# Designing a minibinder against SdhE

The binder covers a mostly helical surface of SdhE, an FAD assembly factor from Aliarcobacter cryaerophilus. Aromatic and aliphatic side chains form a hydrophobic patch there, bordered by acidic ones.

Target sequence: MIVLLKKKYDDLTYSERLFVNDIFENATKEDLEVLKNIYFIDMEDIKEIFLTSPYSDDKIFLEILKDYKCK

Starting binder, 81 residues: QSIRESLEYIKESLEELKEQLKETTDPEDRKDLIRLISYLERVIREVEEGENLSEEEKRRALRIAGFAIIALKFKIARRHQ

The predicted pose of the binder on its target:
């Protein structure tokens, strides 16, 4: 239990971080809508990865996540 | 990361997911894996064969695909832990 609570961004491999960083730096609302509409993807996981990342205070992505919370 | 490097990562991940599916018995995990595999096969085809995709559109498709792989791994881990 305790071991599982702290991870997310820190548990990513180098290659995984490249993809995640690209999303947080460059994704639009449209990109996240695509991800949300992929039925097997849970937006909560995207949020948890973001909030544990160095990008957690990025104003652009925070604005996009704000729309996610409202929905 | 270049389009070629991203595509290679997605292809390698796809093969790993197919192997994982062979050993997966949980119905929800199998359902999610099958859906992701199908999605990745489509992305790979579109990137490799897409005459209508700009380089920017290819990067976007691969970016989303790579993130989807990561998100599913966390979803499955969370479901069982």
């Amino acid at each position: 239990m305790i071991v599982l609570l702290k991870k997310k961004y820190d548990d990513l491999t180098y290659s995984e971080r490249l993809f995640v960083n690209d999303i947080f730096e460059n994704a639009t609302k449209e990109d996240l809508e695509v991800l949300k509409n992929i039925y097997f993807i849970d937006m909560e996981d995207i949020k948890e990865i973001f909030l544990t990342s160095p990008y957690s205070d990025d104003k652009i992505f925070l604005e996009i996540l704000k729309d996610y919370k409202c929905k | 990361q270049s389009i070629r490097e991203s595509l290679e990562y997605i292809k390698e991940s796809l093969e790993e997911l197919k192997e994982q599916l062979k050993e997966t018995t949980d119905p929800e995990d199998r359902k999610d894996l099958i859906r992701l595999i199908s999605y990745l096969e489509r992305v790979i085809r579109e990137v490799e064969e897409g005459e209508n995709l700009s380089e920017e559109e290819k990067r976007r498709a691969l970016r989303i695909a790579g993130f989807a792989i990561i998100a599913l791994k966390f979803k499955i881990a969370r479901r069982h832990q």

The binder's third helix lies across this patch, while its first meets target Phe19 and its second reaches target Tyr39 and Phe40. All structures and binding changes here are computed, not measured in a lab. Each variant edits the best binder so far, called the reference.

1. Does glycine in place of Ser6 favour binding or disfavour it? Result: The prediction disfavours it. Serine in the first helix rests against target Phe19, which glycine hardly reaches, although binder Gln1 picks up that contact. Lost packing or a more flexible helix may be responsible. Ser6 stays.

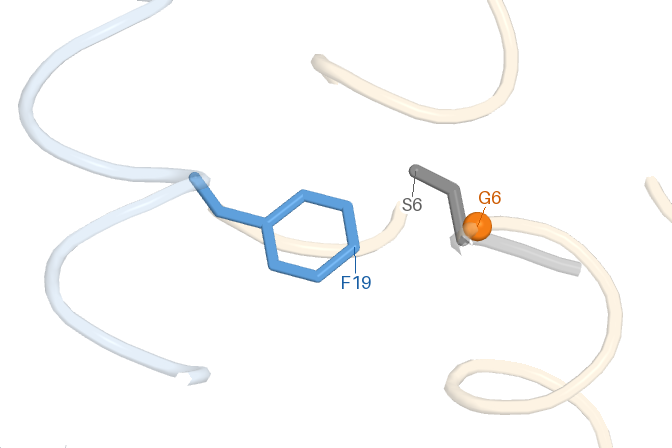
Glycine in place of Ser6 beside target Phe19, with the old side chain gray, the new orange and target residues blue. Each close-up shows one of several predicted models, with close polar atoms joined by dashes; a bond that most other predictions lack is treated as absent in the text.

2. Does lysine in place of Asp32 make a better or a worse binder? Result: Neither; predicted binding stays comparable. Both side chains lie against target Phe40 from the second helix, suggesting that charge matters little here. The reference is unchanged.

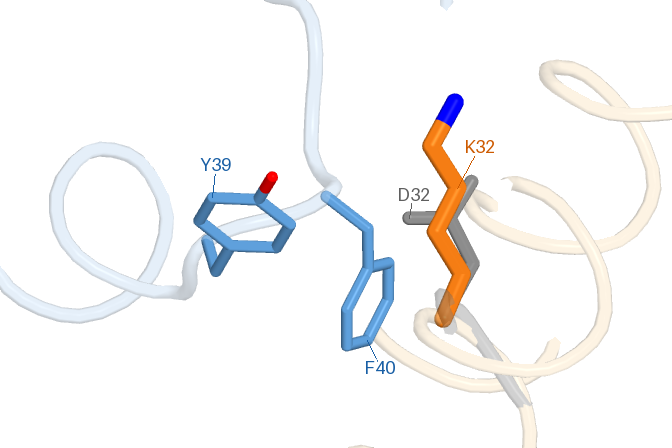
Lysine in place of Asp32, with target Tyr39 and Phe40.

3. Are leucine in place of Arg60, tryptophan in place of Leu62 and lysine in place of Arg78 harmful or helpful? Result: Very harmful, by prediction. No reliable complex emerges, and the edits are dropped. Leucine cannot keep Arg60's salt bridge to target Asp31, but any of these third-helix edits could contribute.

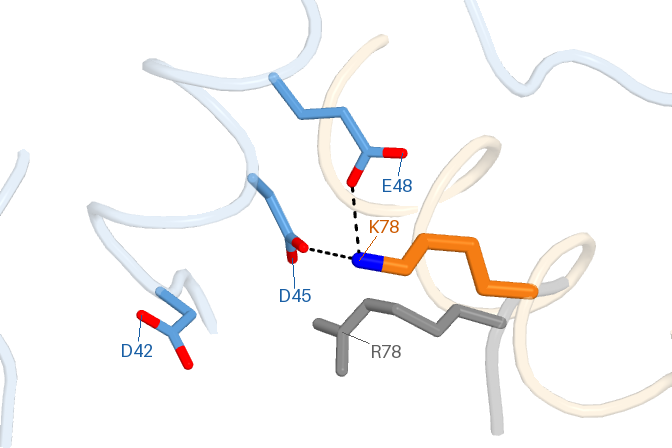
Lysine in place of Arg78, with target Asp42, Asp45 and Glu48.

4. Does methionine in place of Arg63 compromise recognition of the target? Result: No, predicted recognition improves. This third-helix position gives up salt bridges to target Asp22 and Asp31 but extends its packing from target Asp22 and Ile23 to Ala27. Binder Arg59 takes over the Asp22 bridge, so the design may gain hydrophobic contact at little electrostatic cost. This becomes the reference.

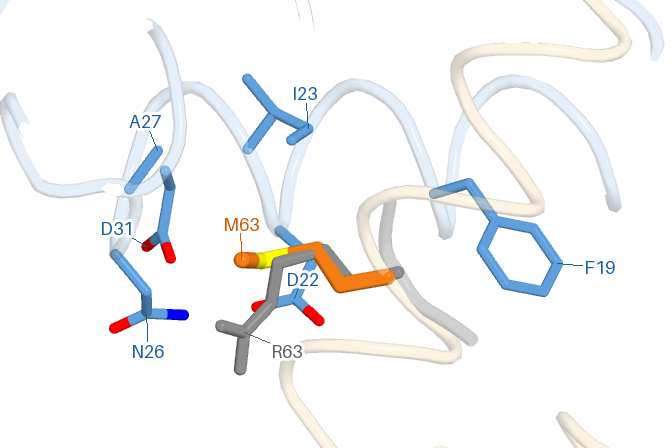
Methionine in place of Arg63, with target Asp22, Ile23, Ala27 and Asp31.

5. Does glutamate in place of Lys31 favour binding or disfavour it? Result: Neither, the prediction suggests. Lysine in the second helix hydrogen-bonds to target Tyr39 and lies against it, whereas glutamate only grazes it. That interaction seems dispensable, and the reference stands.

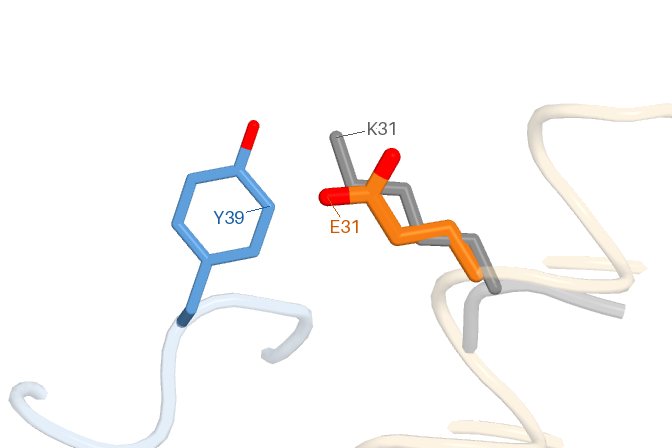
Glutamate in place of Lys31, with target Tyr39.

6. Do phenylalanine in place of Tyr9, glutamine in place of binder Tyr39 and valine in place of Ile70 make a better or a worse binder? Result: A better one, as modelled. Binder Phe9 adds contact with target Glu16, while Val70 still meets target Glu16 and Val20. Binder Gln39, Leu36, Ile64 and Ala68 all gain contact with target Tyr39. Enclosing that ring may explain the gain, though no single edit can be credited. All three carry forward.

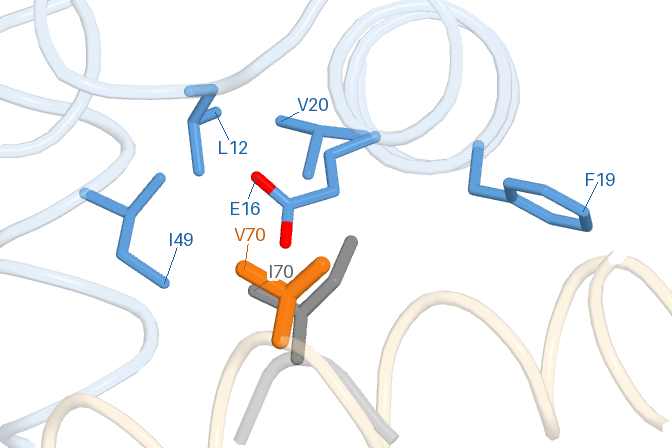
Valine in place of Ile70, with target Glu16, Phe19 and Val20.

7. Is glutamate in place of Ala65 harmful or helpful? Result: Neither, as computed. Alanine in the third helix scarcely reaches target Tyr39, while glutamate touches it and forms a hydrogen bond. Lost packing elsewhere, on target Phe24 and Ile41, may offset this. Ala65 stays.

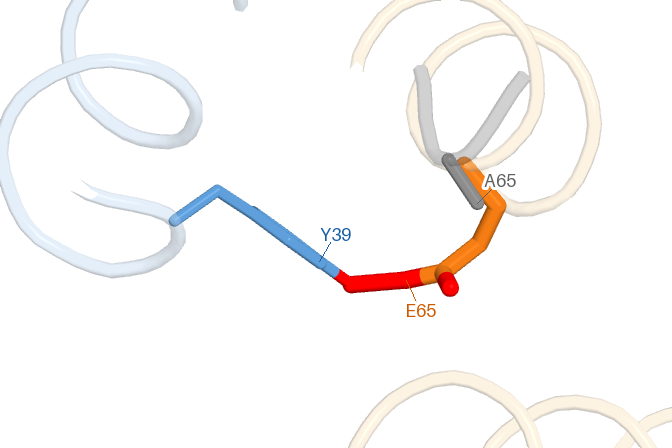
Glutamate in place of Ala65, with target Tyr39.

8. Do tyrosine in place of Arg60 and serines in place of Ala68 and Val70 compromise recognition? Result: Yes, predicted recognition suffers badly. Arg60 pairs with target Asp31, and the other two cover target Tyr39, Ile41 and Val20. Losing a charge pair while putting hydroxyls against hydrophobic surface could be costly, but there is no dependable structure to check. The reference stands.

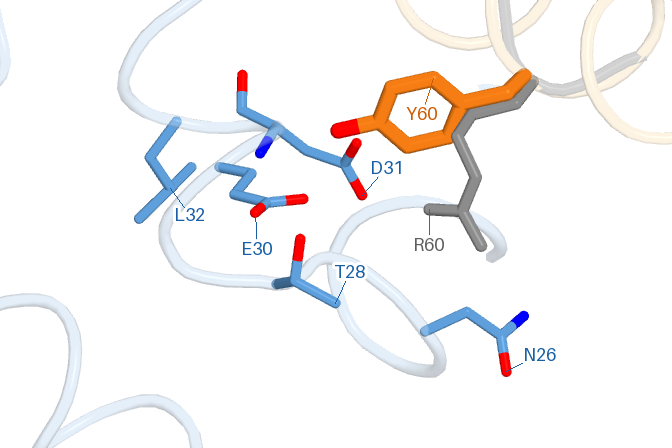
Tyrosine in place of Arg60, overlaid on the reference pose, with target Asn26, Glu30 and Asp31.

9. Do valine in place of Ala65, tryptophan in place of Gly66 and tyrosine in place of Phe67 favour binding or disfavour it? Result: The prediction strongly disfavours it. The binder's placement becomes uncertain. In the reference, Phe67 nestles among target Val20, Ile23, Phe24, Leu35 and Ile46, where a hydroxyl may fit poorly. Tryptophan could also crowd target Phe19. None is kept.

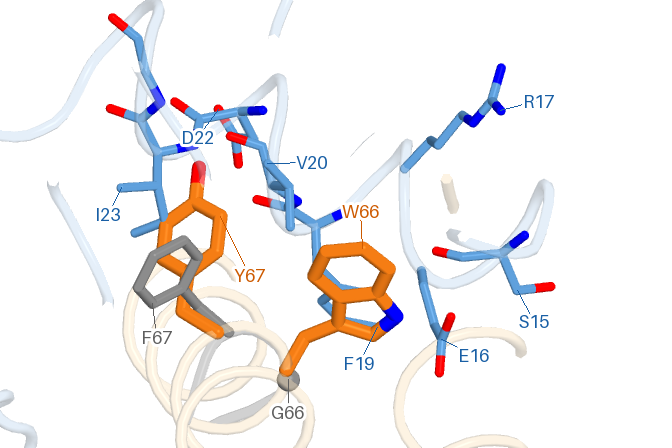
Tyrosine in place of Phe67 and tryptophan in place of Gly66, overlaid on the reference pose, with target Phe19, Val20, Ile23 and Phe24.

10. Does isoleucine in place of Arg78 make a better or a worse binder? Result: Neither; modelled binding is comparable. Salt bridges to target Asp42 and Asp45 vanish, leaving only a brush with target Glu48. These pairs near the third helix's end seem optional. Arg78 remains in the reference.

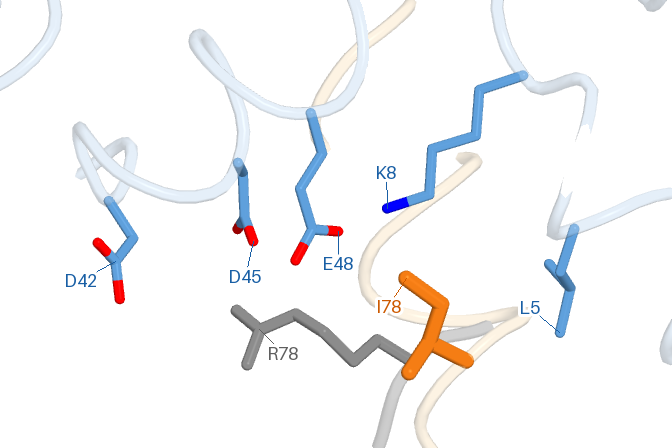
Isoleucine in place of Arg78, with target Asp42, Asp45 and Glu48.

11. Are arginine in place of Ile64, serine in place of Phe67 and arginine in place of Lys75 harmful or helpful? Result: Neither, by prediction. Serine loses most of Phe67's packing but hydrogen-bonds to the backbone of target Phe19. Arg64 forms salt bridges with target Glu30 and Asp31, and Arg75 with target Asp42. These polar contacts may compensate for the lost hydrophobic ones. The edits are not adopted.

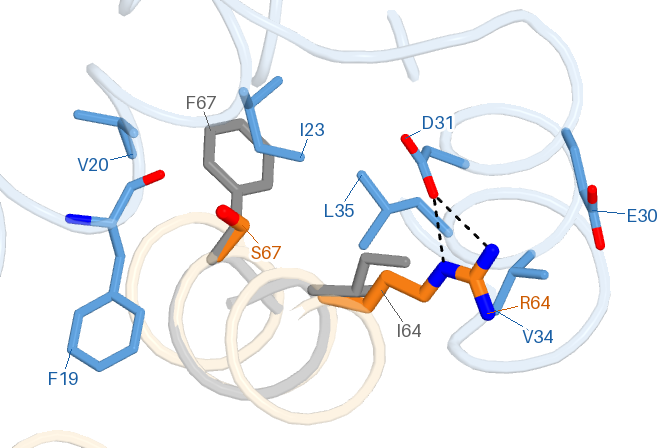
Serine in place of Phe67 and arginine in place of Ile64, with target Phe19, Ile23, Glu30 and Asp31.

12. Do isoleucine in place of Val43, leucine in place of Ile64 and lysine in place of Arg78 compromise recognition? Result: No, modelled recognition improves. Leu64 trades target Tyr39 for Ile23 while keeping target Asp31, Val34 and Leu35. Lys78 pairs with target Asp45 and Glu48 rather than Asp42 and Asp45, and binder position 43 stays peripheral. Leucine's shape may suit the patch better, but its effect is not isolated. All three enter the reference.

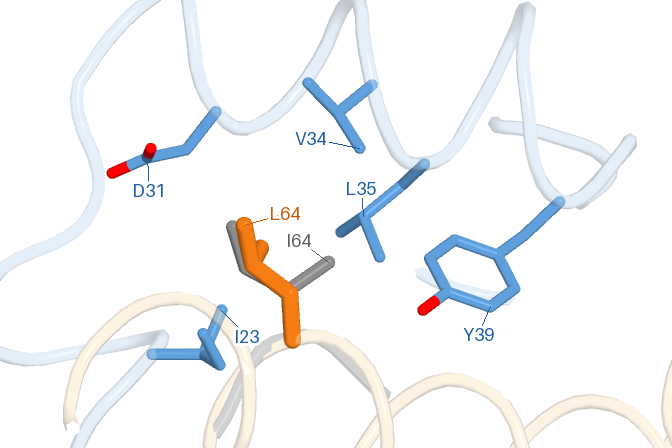
Leucine in place of Ile64, with target Ile23, Asp31, Val34, Leu35 and Tyr39.

13. Do serine in place of Arg35, lysine in place of Ala68 and tyrosine in place of Lys73 favour binding or disfavour it? Result: They strongly disfavour predicted binding. The original residues meet target Phe40, Tyr39 and Glu16 respectively, the last through a salt bridge that tyrosine cannot make. Lysine may also be too long for alanine's space, though no trustworthy complex confirms this. All are discarded.

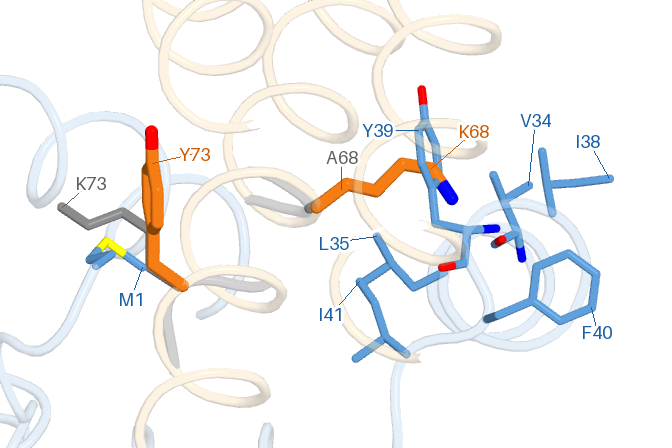
Tyrosine in place of Lys73 and lysine in place of Ala68, overlaid on the reference pose, with target Tyr39, Phe40 and Ile41.

14. Do tryptophans in place of Ile10 and Ala77, with serine in place of Phe67, make a better or a worse binder? Result: A far worse one, as computed. No clear binding mode survives. Phe67's ring is lost without the arginines of variant 11, and Trp10 may crowd target Phe19, which Ile10 touches. Ala77 has no steady contact to lose. The reference holds.

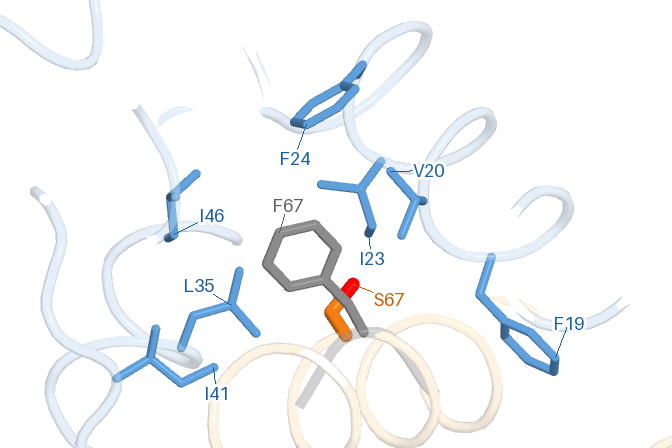
Serine in place of Phe67, overlaid on the reference pose, with target Val20, Ile23, Phe24, Leu35 and Ile46.

15. Are lysine in place of Ile43, leucine in place of Met63 and glutamate in place of Ile76 harmful or helpful? Result: Harmful, the prediction suggests. Leu63 keeps methionine's contacts with target Phe19 and Asp22 and adds Ile23, while the other two positions hardly engage the target. The contacts do not explain the decline, and the edits are dropped.

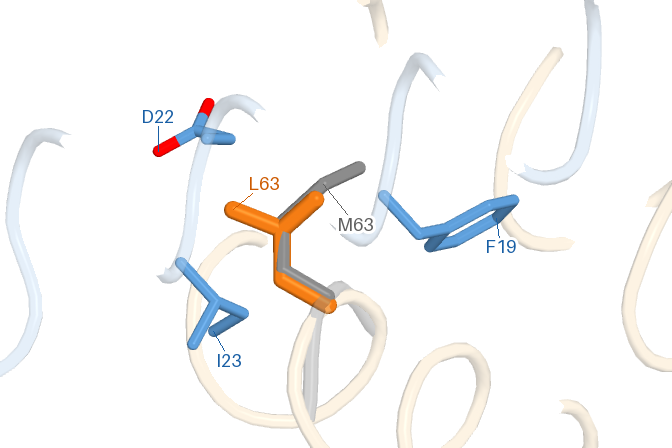
Leucine in place of Met63, with target Phe19, Asp22 and Ile23.

16. Do leucine in place of Phe9 and arginines in place of Val70 and Phe74 compromise recognition? Result: Yes, predicted recognition is severely compromised. The original side chains cover target Phe19, Val20 and Ile49 respectively, among others. Arginine may suit these hydrophobic spots poorly despite nearby acids, but the complex is too uncertain to tell. The reference stays.

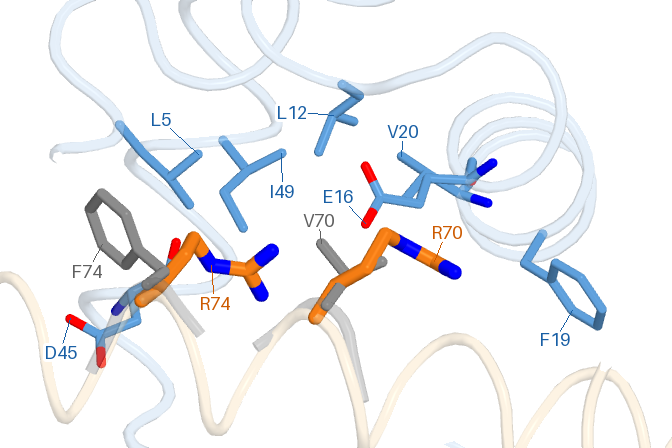
Arginines in place of Val70 and Phe74, overlaid on the reference pose, with target Glu16, Val20, Asp45 and Ile49.

The best design is variant 12, which also carries the edits of variants 4 and 6 and is predicted to bind far better than the start.

Final binder: QSIRESLEFIKESLEELKEQLKETTDPEDRKDLIRLISQLERIIREVEEGENLSEEEKRRALMLAGFAIVALKFKIAKRHQ

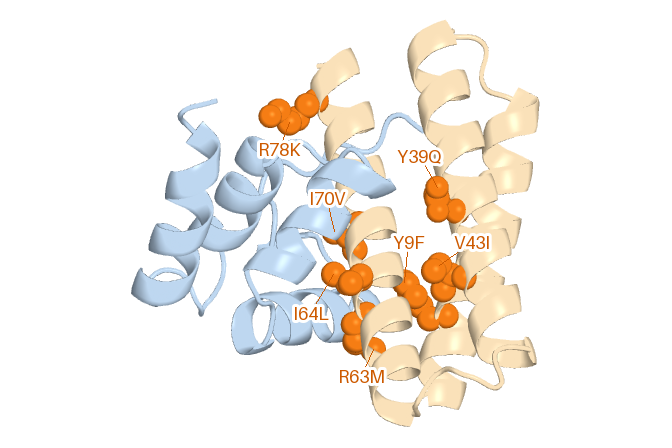
The final complex, with the target pale blue, the binder pale orange and side chains that differ from the start as orange spheres.

The predictions favour a hydrophobic face on the binder's third helix: Met63 beside target Phe19, Leu64 and Phe67 over target Ile23 and Leu35, Val70 on target Val20, and Phe74 on target Ile49. Small alanines at binder positions 68 and 71 fit against target Tyr39 and Ile41. From the other helices, Phe9 and Ile10 cover target Phe19, and Leu36 and Gln39 flank target Tyr39. Around the edge, binder Arg59, Arg60, Lys73 and Lys78 meet the target's acids, although the charge at 78 seems optional.

The predictions mostly disfavour combinations that put polar, charged or much bulkier side chains on that hydrophobic face. Losing binder Phe67 is tolerated only in the variant that also gains salt bridges, and an extra hydrogen bond to target Tyr39 brings no net predicted gain.